A tryptophan, with its broad indole ring, sits in a loop at this site on thioredoxin from Acidimicrobiia. Around it lie acidic side chains, small hydrophobic ones and a short helix.

Target sequence: MTTRPHPTTDARFAFDVLRADQPVVVDFYADWCRSCQLLDPVLDELAADWGDRIRVVKLDVEANPHTAERYGVKGIPTLILFEAGEERDRMVNVIRRQAIEDRLGTLVP

Starting nanobody sequence: QVQLQESGGGLVQAGGSLRLSCAASGSSIIGTSVTWYRQAPGKQREWVATMIFPDMFFYASSVEGRFTLSRDNAKNTVYLQMNSLKPEDTAVYYCNLKRGGRDYWGQGTQVTVSS

Predicted complex (target, then binder):
Amino acid sequence: MTTRPHPTTDARFAFDVLRADQPVVVDFYADWCRSCQLLDPVLDELAADWGDRIRVVKLDVEANPHTAERYGVKGIPTLILFEAGEERDRMVNVIRRQAIEDRLGTLVP
Amino acid sequence: QVQLQESGGGLVQAGGSLRLSCAASGSSIIGTSVTWYRQAPGKQREWVATMIFPDMFFYASSVEGRFTLSRDNAKNTVYLQMNSLKPEDTAVYYCNLKRGGRDYWGQGTQVTVSS
């Protein structure tokens, strides 16, 4: 089975992210964001490789501004790592696979 | 019925300034995303800047530092202040409002920057 990033919303964020049993990486993005578009295939690969160990979700900040505001997202793309319902780290404008893996490898053994 | 009306375009010398307005009716701009696009003849439409309510603002690299978004909630209007204009800024400027999964577009306003 192939694990893929899946969308979340303001209404579903608590269920999809905060109540998840595993670490969750949330990609805050918008359709017009070029760097976000370059990040998409990287996250597709990472989600497939991580499987159930780390969940990858995506949140469109245009459609879901309340969650973006709640977490103070001021630049996109922003990746936020959640564990047990708490933000552990974030990466702003980081789109290279190795940089993401290096950062997350120090936080999610 | 949601309607958007752009205004404020015109002819300006390079280095000059213009302020574009996007006035909405039939929908509040509160809780929405408002985006400016531009299109020069023979070119693809280009993203310029987006305001996501309440206070997230994003700019294309070609305009960052020169263009500034603002809003007036009482007038239900979003503004694009364009400073240090260049001939390559010449285009028809369109505003777009996103609400409830739907897009709404204005008719556009012409900006012409002469050298």
């Amino acid at each position: 089975m192939t694990t893929r990033p899946h969308p979340t919303t303001d209404a579903r964020f608590a269920f999809d992210v905060l109540r998840a049993d595993q670490p969750v990486v949330v990609d805050f993005y918008a359709d017009w964001c070029r760097s976000c578009q370059l990040l998409d295939p990287v996250l597709d690969e990472l989600a497939a490789d991580w499987g159930d160990r780390i969940r990858v979700v995506k949140l469109d900040v245009e459609a879901n501004p309340h969650t973006a505001e709640r977490y103070g997202v001021k630049g996109i793309p922003t990746l936020i790592l959640f564990e047990a319902g708490e933000e552990r780290d974030r990466m702003v404008n980081v789109i290279r696979r190795q940089a993401i893996e290096d950062r997350l490898g120090t936080l999610v053994p | 019925q949601v309607q958007l009306q752009e205004s404020g375009g015109g002819l300006v010398q390079a280095g000059g300034s213009l302020r574009l307005s996007c006035a909405a009716s039939g929908s509040s701009i509160i809780g929405t995303s408002v985006t400016w696009y531009r299109q020069a003849p023979g070119k693809q439409r280009e993203w310029v800047a987006t305001m996501i309510f309440p206070d997230m603002f994003f700019y294309a690299s070609s305009v960052e530092g020169r263009f500034t978004l603002s809003r007036d909630n009482a007038k239900n209007t979003v503004y694009l202040q364009m400073n240090s204009l260049k001939p390559e800024d010449t285009a028809v400027y369109y505003c777009n409002l996103k609400r409830g999964g739907r897009d709404y577009w204005g008719q556009g306003t012409q900006v012409t920057v002469s050298s």

That tryptophan is target Trp32, and the binder initially meets it with Trp47, Thr50 and Phe58. Numbering runs sequentially along each chain rather than by an antibody scheme. Every structure and change in binding here is a computational prediction, unconfirmed by measurement. Each candidate carries mutations made to the best binder so far, the incumbent, and is judged against it.

The first candidate is p.Thr50Trp/p.Asp55Gln/p.Phe58Val, all in the CDR2 binding loop. Thr50 rests on target Trp32, Phe58 lies against target Trp32, Gly75 and Ile76, and Asp55 has no lasting partner. Were the binder to take on these mutations, the predicted result would be a loss of binding. No reliable bound arrangement emerges, so crowding at position 50 and a gap at 58 are only plausible explanations.

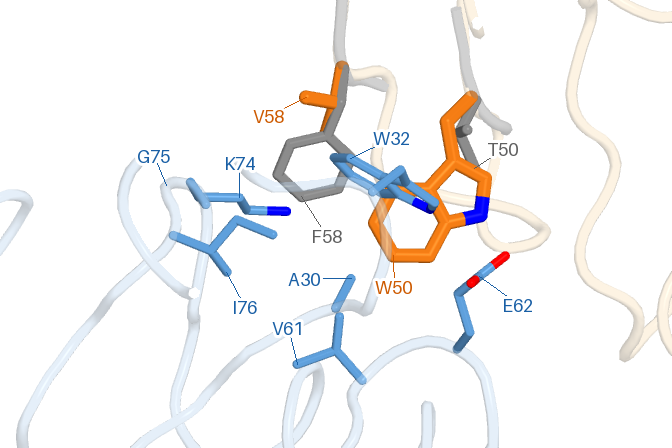
Mutations p.Thr50Trp/p.Phe58Val are overlaid on the earlier pose near target Trp32 and Ile76, with old side chains gray, new ones orange and target residues blue. Throughout, dashed lines are the polar contacts of just the one model drawn; only those that persist from model to model count as bonds in the text.

Next, p.Thr50Trp/p.Pro54Leu/p.Phe58Ile alters the same neighbors of target Trp32, along with CDR2's Pro54, which touches target Glu69. As far as modelled binding goes, the combination is detrimental. Its placement is uncertain, and lost proline rigidity could matter as much as the reshaped packing.

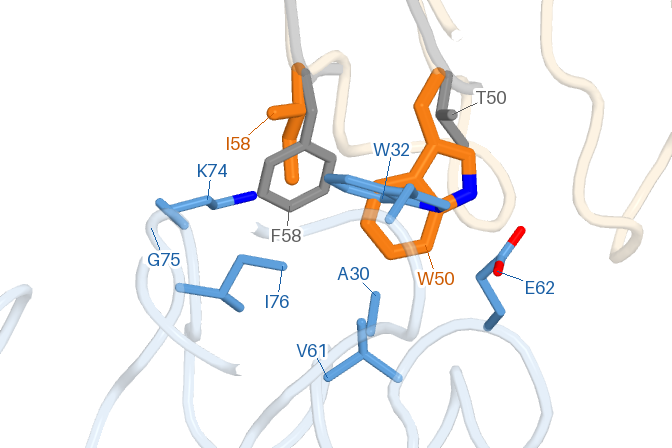
Mutations p.Thr50Trp/p.Phe58Ile are overlaid on the earlier pose beside target Trp32, Gly75 and Ile76.

Candidate p.Asp55Trp/p.Met56Ile/p.Phe58Trp replaces the unengaged Asp55, the Phe58 ring beside target Trp32, and Met56, which leans on Pro65 and Ala68 in the target helix. The computed verdict is that it destabilizes binding. New contacts cannot be assigned, though the added tryptophans may be too bulky to fit.

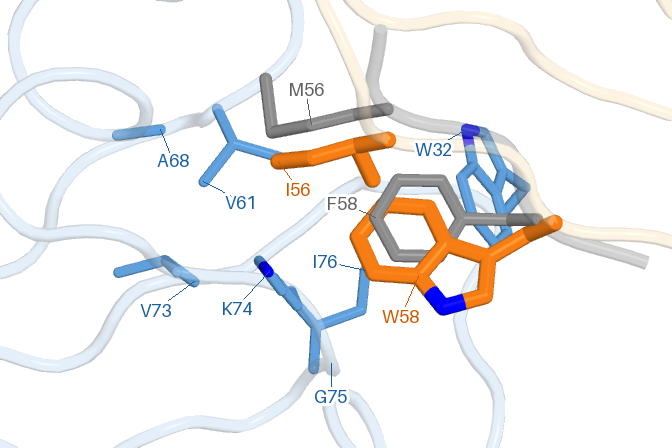
Mutations p.Met56Ile/p.Phe58Trp appear with target Trp32, Ala68 and Ile76.

The single mutation p.Ile52Glu changes a CDR2 side chain nestled against target Val61 and Glu62. Predicted binding moves downward, and the complex has no dependable geometry. A carboxylate here would probably repel target Glu62 while giving up hydrophobic contact.

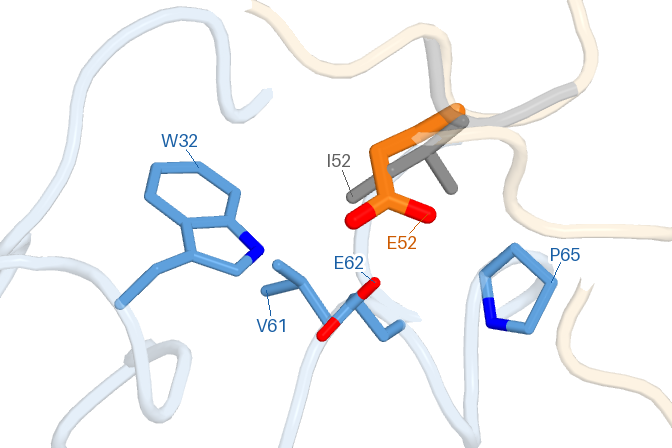
Mutation p.Ile52Glu is superimposed on the earlier pose among target Val61, Glu62 and Pro65.

In p.Thr35Ile/p.Asp55Gln/p.Phe58Asp, CDR1's Thr35, which only grazes target Glu62, changes together with Asp55 and Phe58. Computed affinity goes down. There is no trustworthy structure to consult, but aspartate seems a poor substitute for a ring lying against target Trp32 and Ile76.

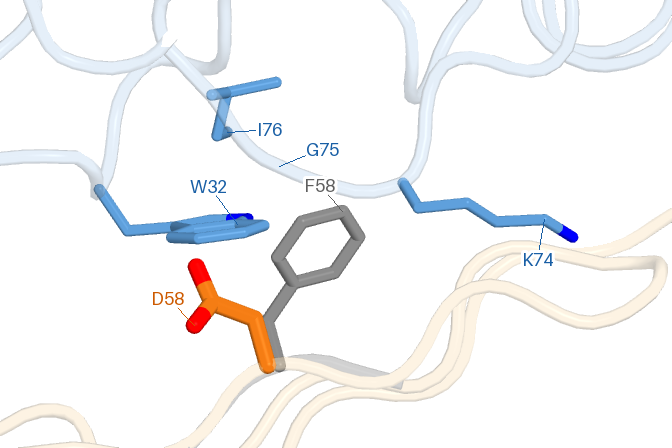
Mutation p.Phe58Asp is set on the earlier pose beside target Trp32, Gly75 and Ile76.

Candidate p.Ser33Arg/p.Thr50Ile/p.Phe53Trp replaces CDR1's Ser33, which hydrogen-bonds to target Glu62, plus Thr50 beside target Trp32 and Phe53 at the fringe of target Pro65. Under these mutations, the interface is expected to become weaker. The binder's position is unresolved. Arginine might seem to suit a glutamate partner, but it may not fit where serine does.

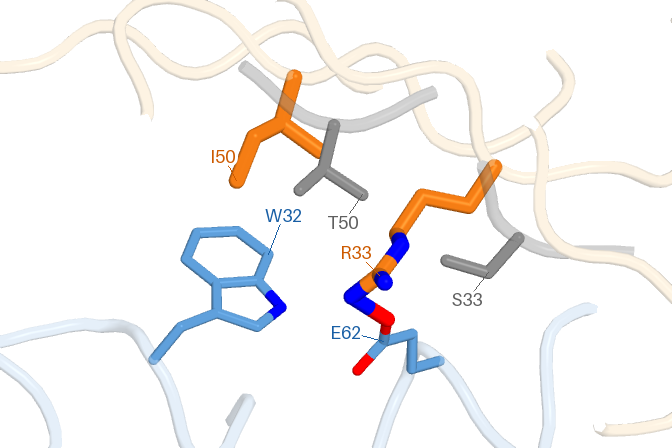
Mutations p.Ser33Arg/p.Thr50Ile are shown with target Trp32 and Glu62.

With the starting design still the incumbent, p.Lys98Arg changes a CDR3 lysine that rests against target Glu62. Were the binder to adopt it, the predicted result would be improved binding, so it is carried forward. Arg98 forms salt bridges with target Asp31 and Glu62, and binder Phe58 gains contact with target Val61. Since the charge is unchanged, the benefit probably comes from the longer reach and broad guanidinium group, which can span neighboring carboxylates.

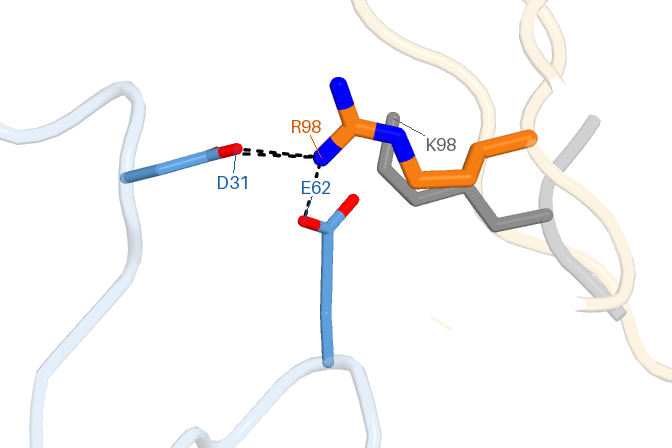
Mutation p.Lys98Arg is shown with target Asp31 and Glu62.

Candidate p.Thr50Leu/p.Met56Ile/p.Phe58Trp returns to CDR2. In this incumbent, Thr50 meets target Trp32, Met56 meets target Pro65, Ala68 and Glu69, and Phe58 fits among target Trp32, Val61, Lys74, Gly75 and Ile76. For predicted binding, the set is strongly detrimental. No convincing complex forms, and although tryptophan may overfill the space at 58, its effect cannot be separated from the others.

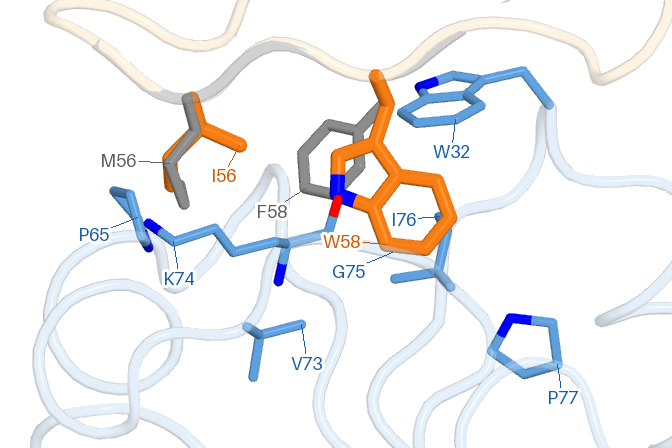
Mutations p.Met56Ile/p.Phe58Trp are overlaid on the earlier pose near target Trp32, Pro65 and Ile76.

In p.Ser33Asp/p.Phe58Tyr/p.Arg98Leu, the ring beside target Trp32 changes along with Ser33 and Arg98, both polar partners of target Glu62. The modelled verdict is severe destabilization of binding, with no reliable placement. Adding an acid near target Glu62 while removing the arginine is a likely cause, so little can be concluded about tyrosine.

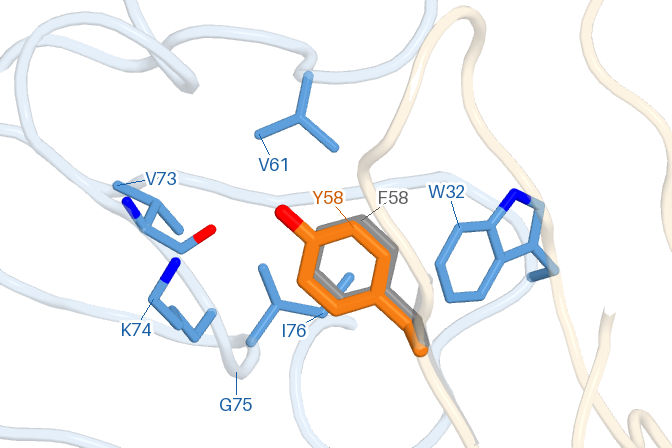
Mutation p.Phe58Tyr is superimposed on the earlier pose among target Trp32, Val61 and Ile76.

Candidate p.Asp55His/p.Met56Leu/p.Asp103Arg swaps the methionine on the target helix and two aspartates without steady contacts, Asp55 in CDR2 and Asp103 in CDR3. Predicted binding moves sharply upward, making this the incumbent. Arg103 forms salt bridges with target Asp31 and Glu62, while Arg98 trades target Asp31 for Asp60 and also presses against target Glu62. Leu56 lies on target Pro65 and Glu69, His55 just brushes the latter, and framework Tyr37 now reaches target Trp32. A less negative binder plausibly suits this acidic surface, though no single mutation can take the credit.

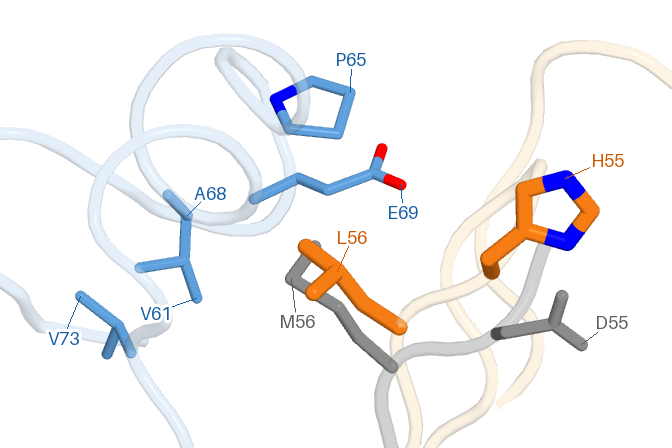
Mutations p.Asp55His/p.Met56Leu appear with target Pro65, Ala68 and Glu69.

Next comes p.Ser33Tyr/p.Thr50Asn/p.Phe53Lys. Ser33 hydrogen-bonds to target Glu62, Thr50 now does so to target Trp32, and Phe53 skims target Pro65. Computed affinity falls steeply. The bound geometry is unclear, but tyrosine may be too large for the serine's place, and asparagine may not reproduce the threonine's bond.

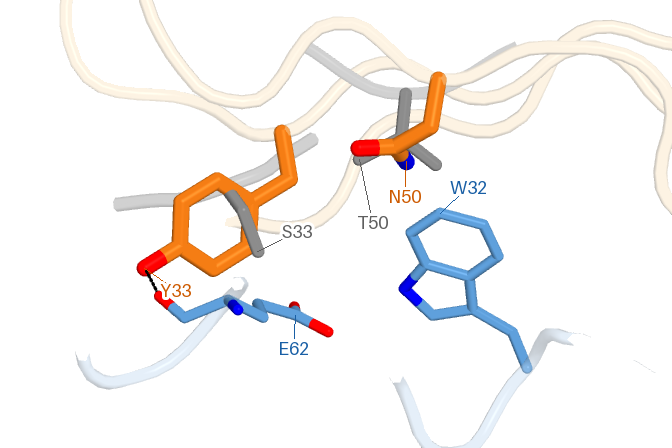
Mutations p.Ser33Tyr/p.Thr50Asn are drawn beside target Trp32 and Glu62.

Candidate p.Ser33Asn/p.Ile52Thr/p.Arg103Lys alters residues surrounding target Glu62, of which Ile52 also touches target Val61 and Pro65, and Arg103 also pairs with target Asp31. Under these mutations, the modelled interface becomes much weaker. Without a credible structure, a disturbed hydrogen bond at 33 and added polarity at 52 both remain suspects.

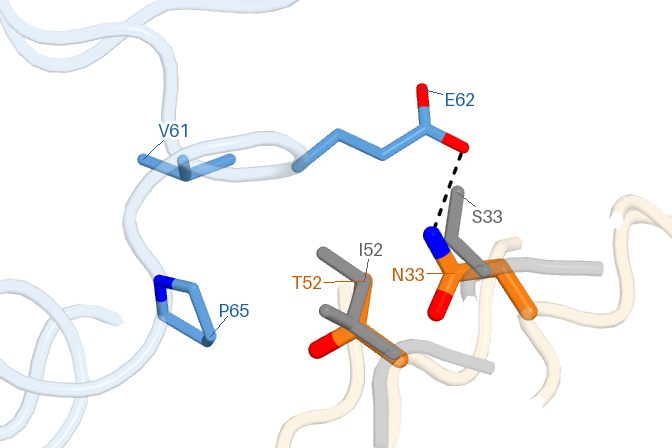
Mutations p.Ser33Asn/p.Ile52Thr appear with target Val61, Glu62 and Pro65.

In p.Ile52Val/p.Phe53Thr/p.Arg103His, the same Ile52 and salt-bridging Arg103 change alongside Phe53, which hardly reaches target Pro65. Were the binder to take these on, predicted binding would improve, and the candidate becomes the incumbent. Val52 keeps contact with target Glu62 and Pro65, while Thr53 settles on that proline and hydrogen-bonds to target Glu69. His103 has no steady partner, but Arg98 regains target Asp31 and Leu56 adds target Ala68. A closer fit along the helix may be responsible, with Arg98 compensating for the lost arginine.

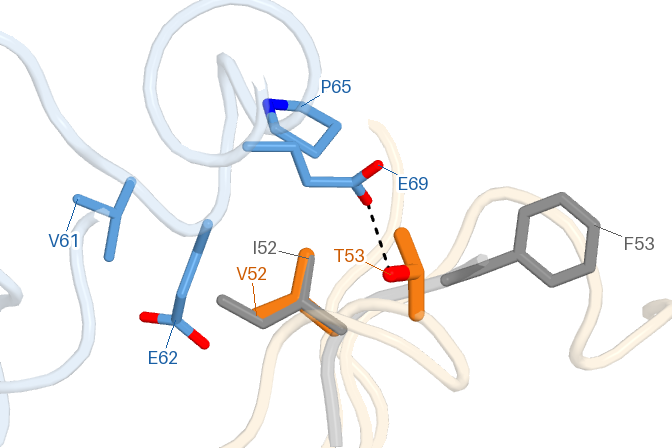
Mutations p.Ile52Val/p.Phe53Thr are shown with target Val61, Glu62, Pro65 and Glu69.

Mutation p.Val52Thr exchanges a methyl for a hydroxyl in the side chain touching target Glu62 and Pro65. As far as computed binding goes, it is highly detrimental. Thr52 retains only target Glu62, and binder Thr53 loses its hydrogen bond to target Glu69. Because valine and threonine have nearly the same shape, the result suggests that this position needs a nonpolar surface.

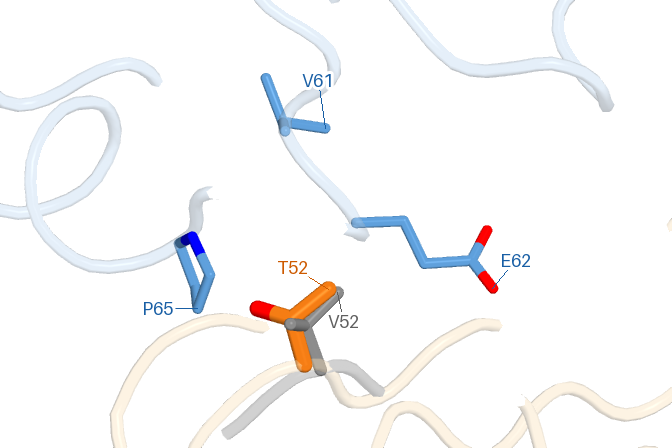
Mutation p.Val52Thr is drawn among target Val61, Glu62 and Pro65.

Candidate p.Val52Lys/p.Leu56Gly/p.Arg98Asn replaces that valine, the leucine on the target helix, and the arginine bridging target Asp31, Asp60 and Glu62. The predicted verdict is that binding is greatly destabilized. The binder cannot be placed with confidence, perhaps because hydrophobic packing and charge pairing are removed together.

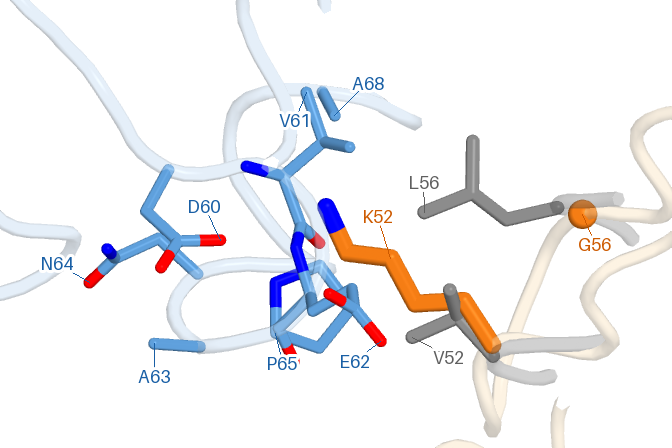
Mutations p.Val52Lys/p.Leu56Gly are overlaid on the earlier pose near target Glu62, Pro65 and Ala68.

Mutation p.Thr53Gln lengthens the side chain that sits on target Pro65 and bonds to target Glu69. Expected binding heads steeply downward. Gln53 only grazes the proline and lacks the hydrogen bond, while binder Tyr37 loses contact with target Trp32. Phenylalanine also made little contact here, so threonine's compact, branched shape and hydroxyl probably fit better than either longer residue.

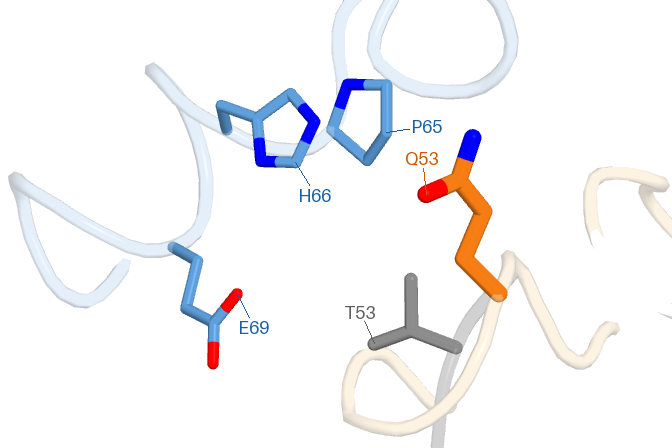
Mutation p.Thr53Gln appears with target Pro65, His66 and Glu69.

Candidate p.Phe57Asn/p.Phe58Val/p.Arg98Asn changes CDR2's Phe57, which brushes target Lys74, along with the ring beside target Trp32 and the arginine among the target's acids. Predicted affinity drops a long way. Asn57 lightly touches target Val73 and Lys74, Val58 lacks the ring's contacts with target Val61 and Gly75, and Asn98 offers only a hydrogen bond to target Glu62. Binder Trp47 and His55 gain packing, but binder Ser33 and Val52 lose some, and Thr50 no longer hydrogen-bonds to target Trp32. The missing ring and salt bridges probably outweigh the gains.

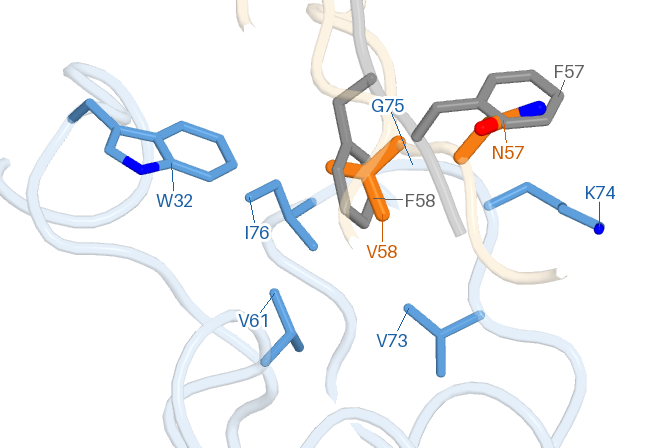
Mutations p.Phe57Asn/p.Phe58Val are shown with target Trp32, Val73, Lys74 and Ile76.

The best design overall is therefore p.Ile52Val/p.Phe53Thr/p.Asp55His/p.Met56Leu/p.Lys98Arg/p.Asp103His relative to the start. It is predicted to bind far better than the starting nanobody, and its interface is modelled with confidence.

Final sequence: QVQLQESGGGLVQAGGSLRLSCAASGSSIIGTSVTWYRQAPGKQREWVATMVTPHLFFYASSVEGRFTLSRDNAKNTVYLQMNSLKPEDTAVYYCNLRRGGRHYWGQGTQVTVSS

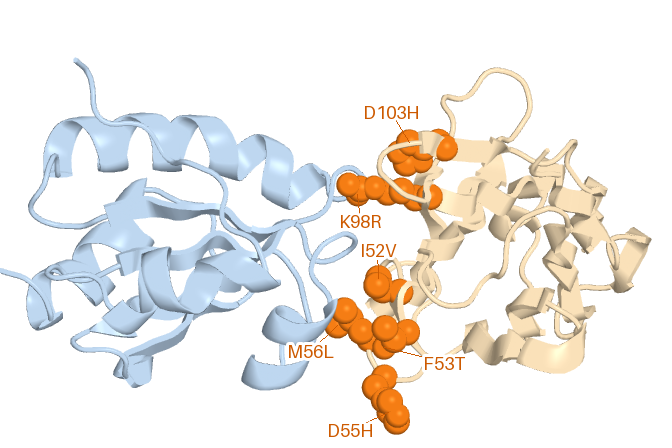
The whole final complex shows the target in pale blue and the binder in pale orange, with side chains that differ from the start as orange spheres.

The predictions favor a binder that surrounds target Trp32 with aromatic Tyr37, Trp47 and Phe58 and a small, hydrogen-bonding Thr50. For the acidic patch of target Asp31, Asp60 and Glu62, they favor arginine over lysine at binder position 98, with Ser33 supplying a hydrogen bond. A further arginine at 103 appears dispensable. Along the target helix, they favor compact hydrophobic residues such as binder Val52 and Leu56, with Thr53 offering its hydroxyl to target Glu69.

The clearest things to avoid, each tested alone, are polar or acidic residues at binder position 52 and glutamine at 53. Replacing binder Ser33, Thr50, Phe58 or Arg98 always accompanies weaker predicted binding, but only in combinations, so keeping them is prudent even though the separate cost of each of those replacements is unknown.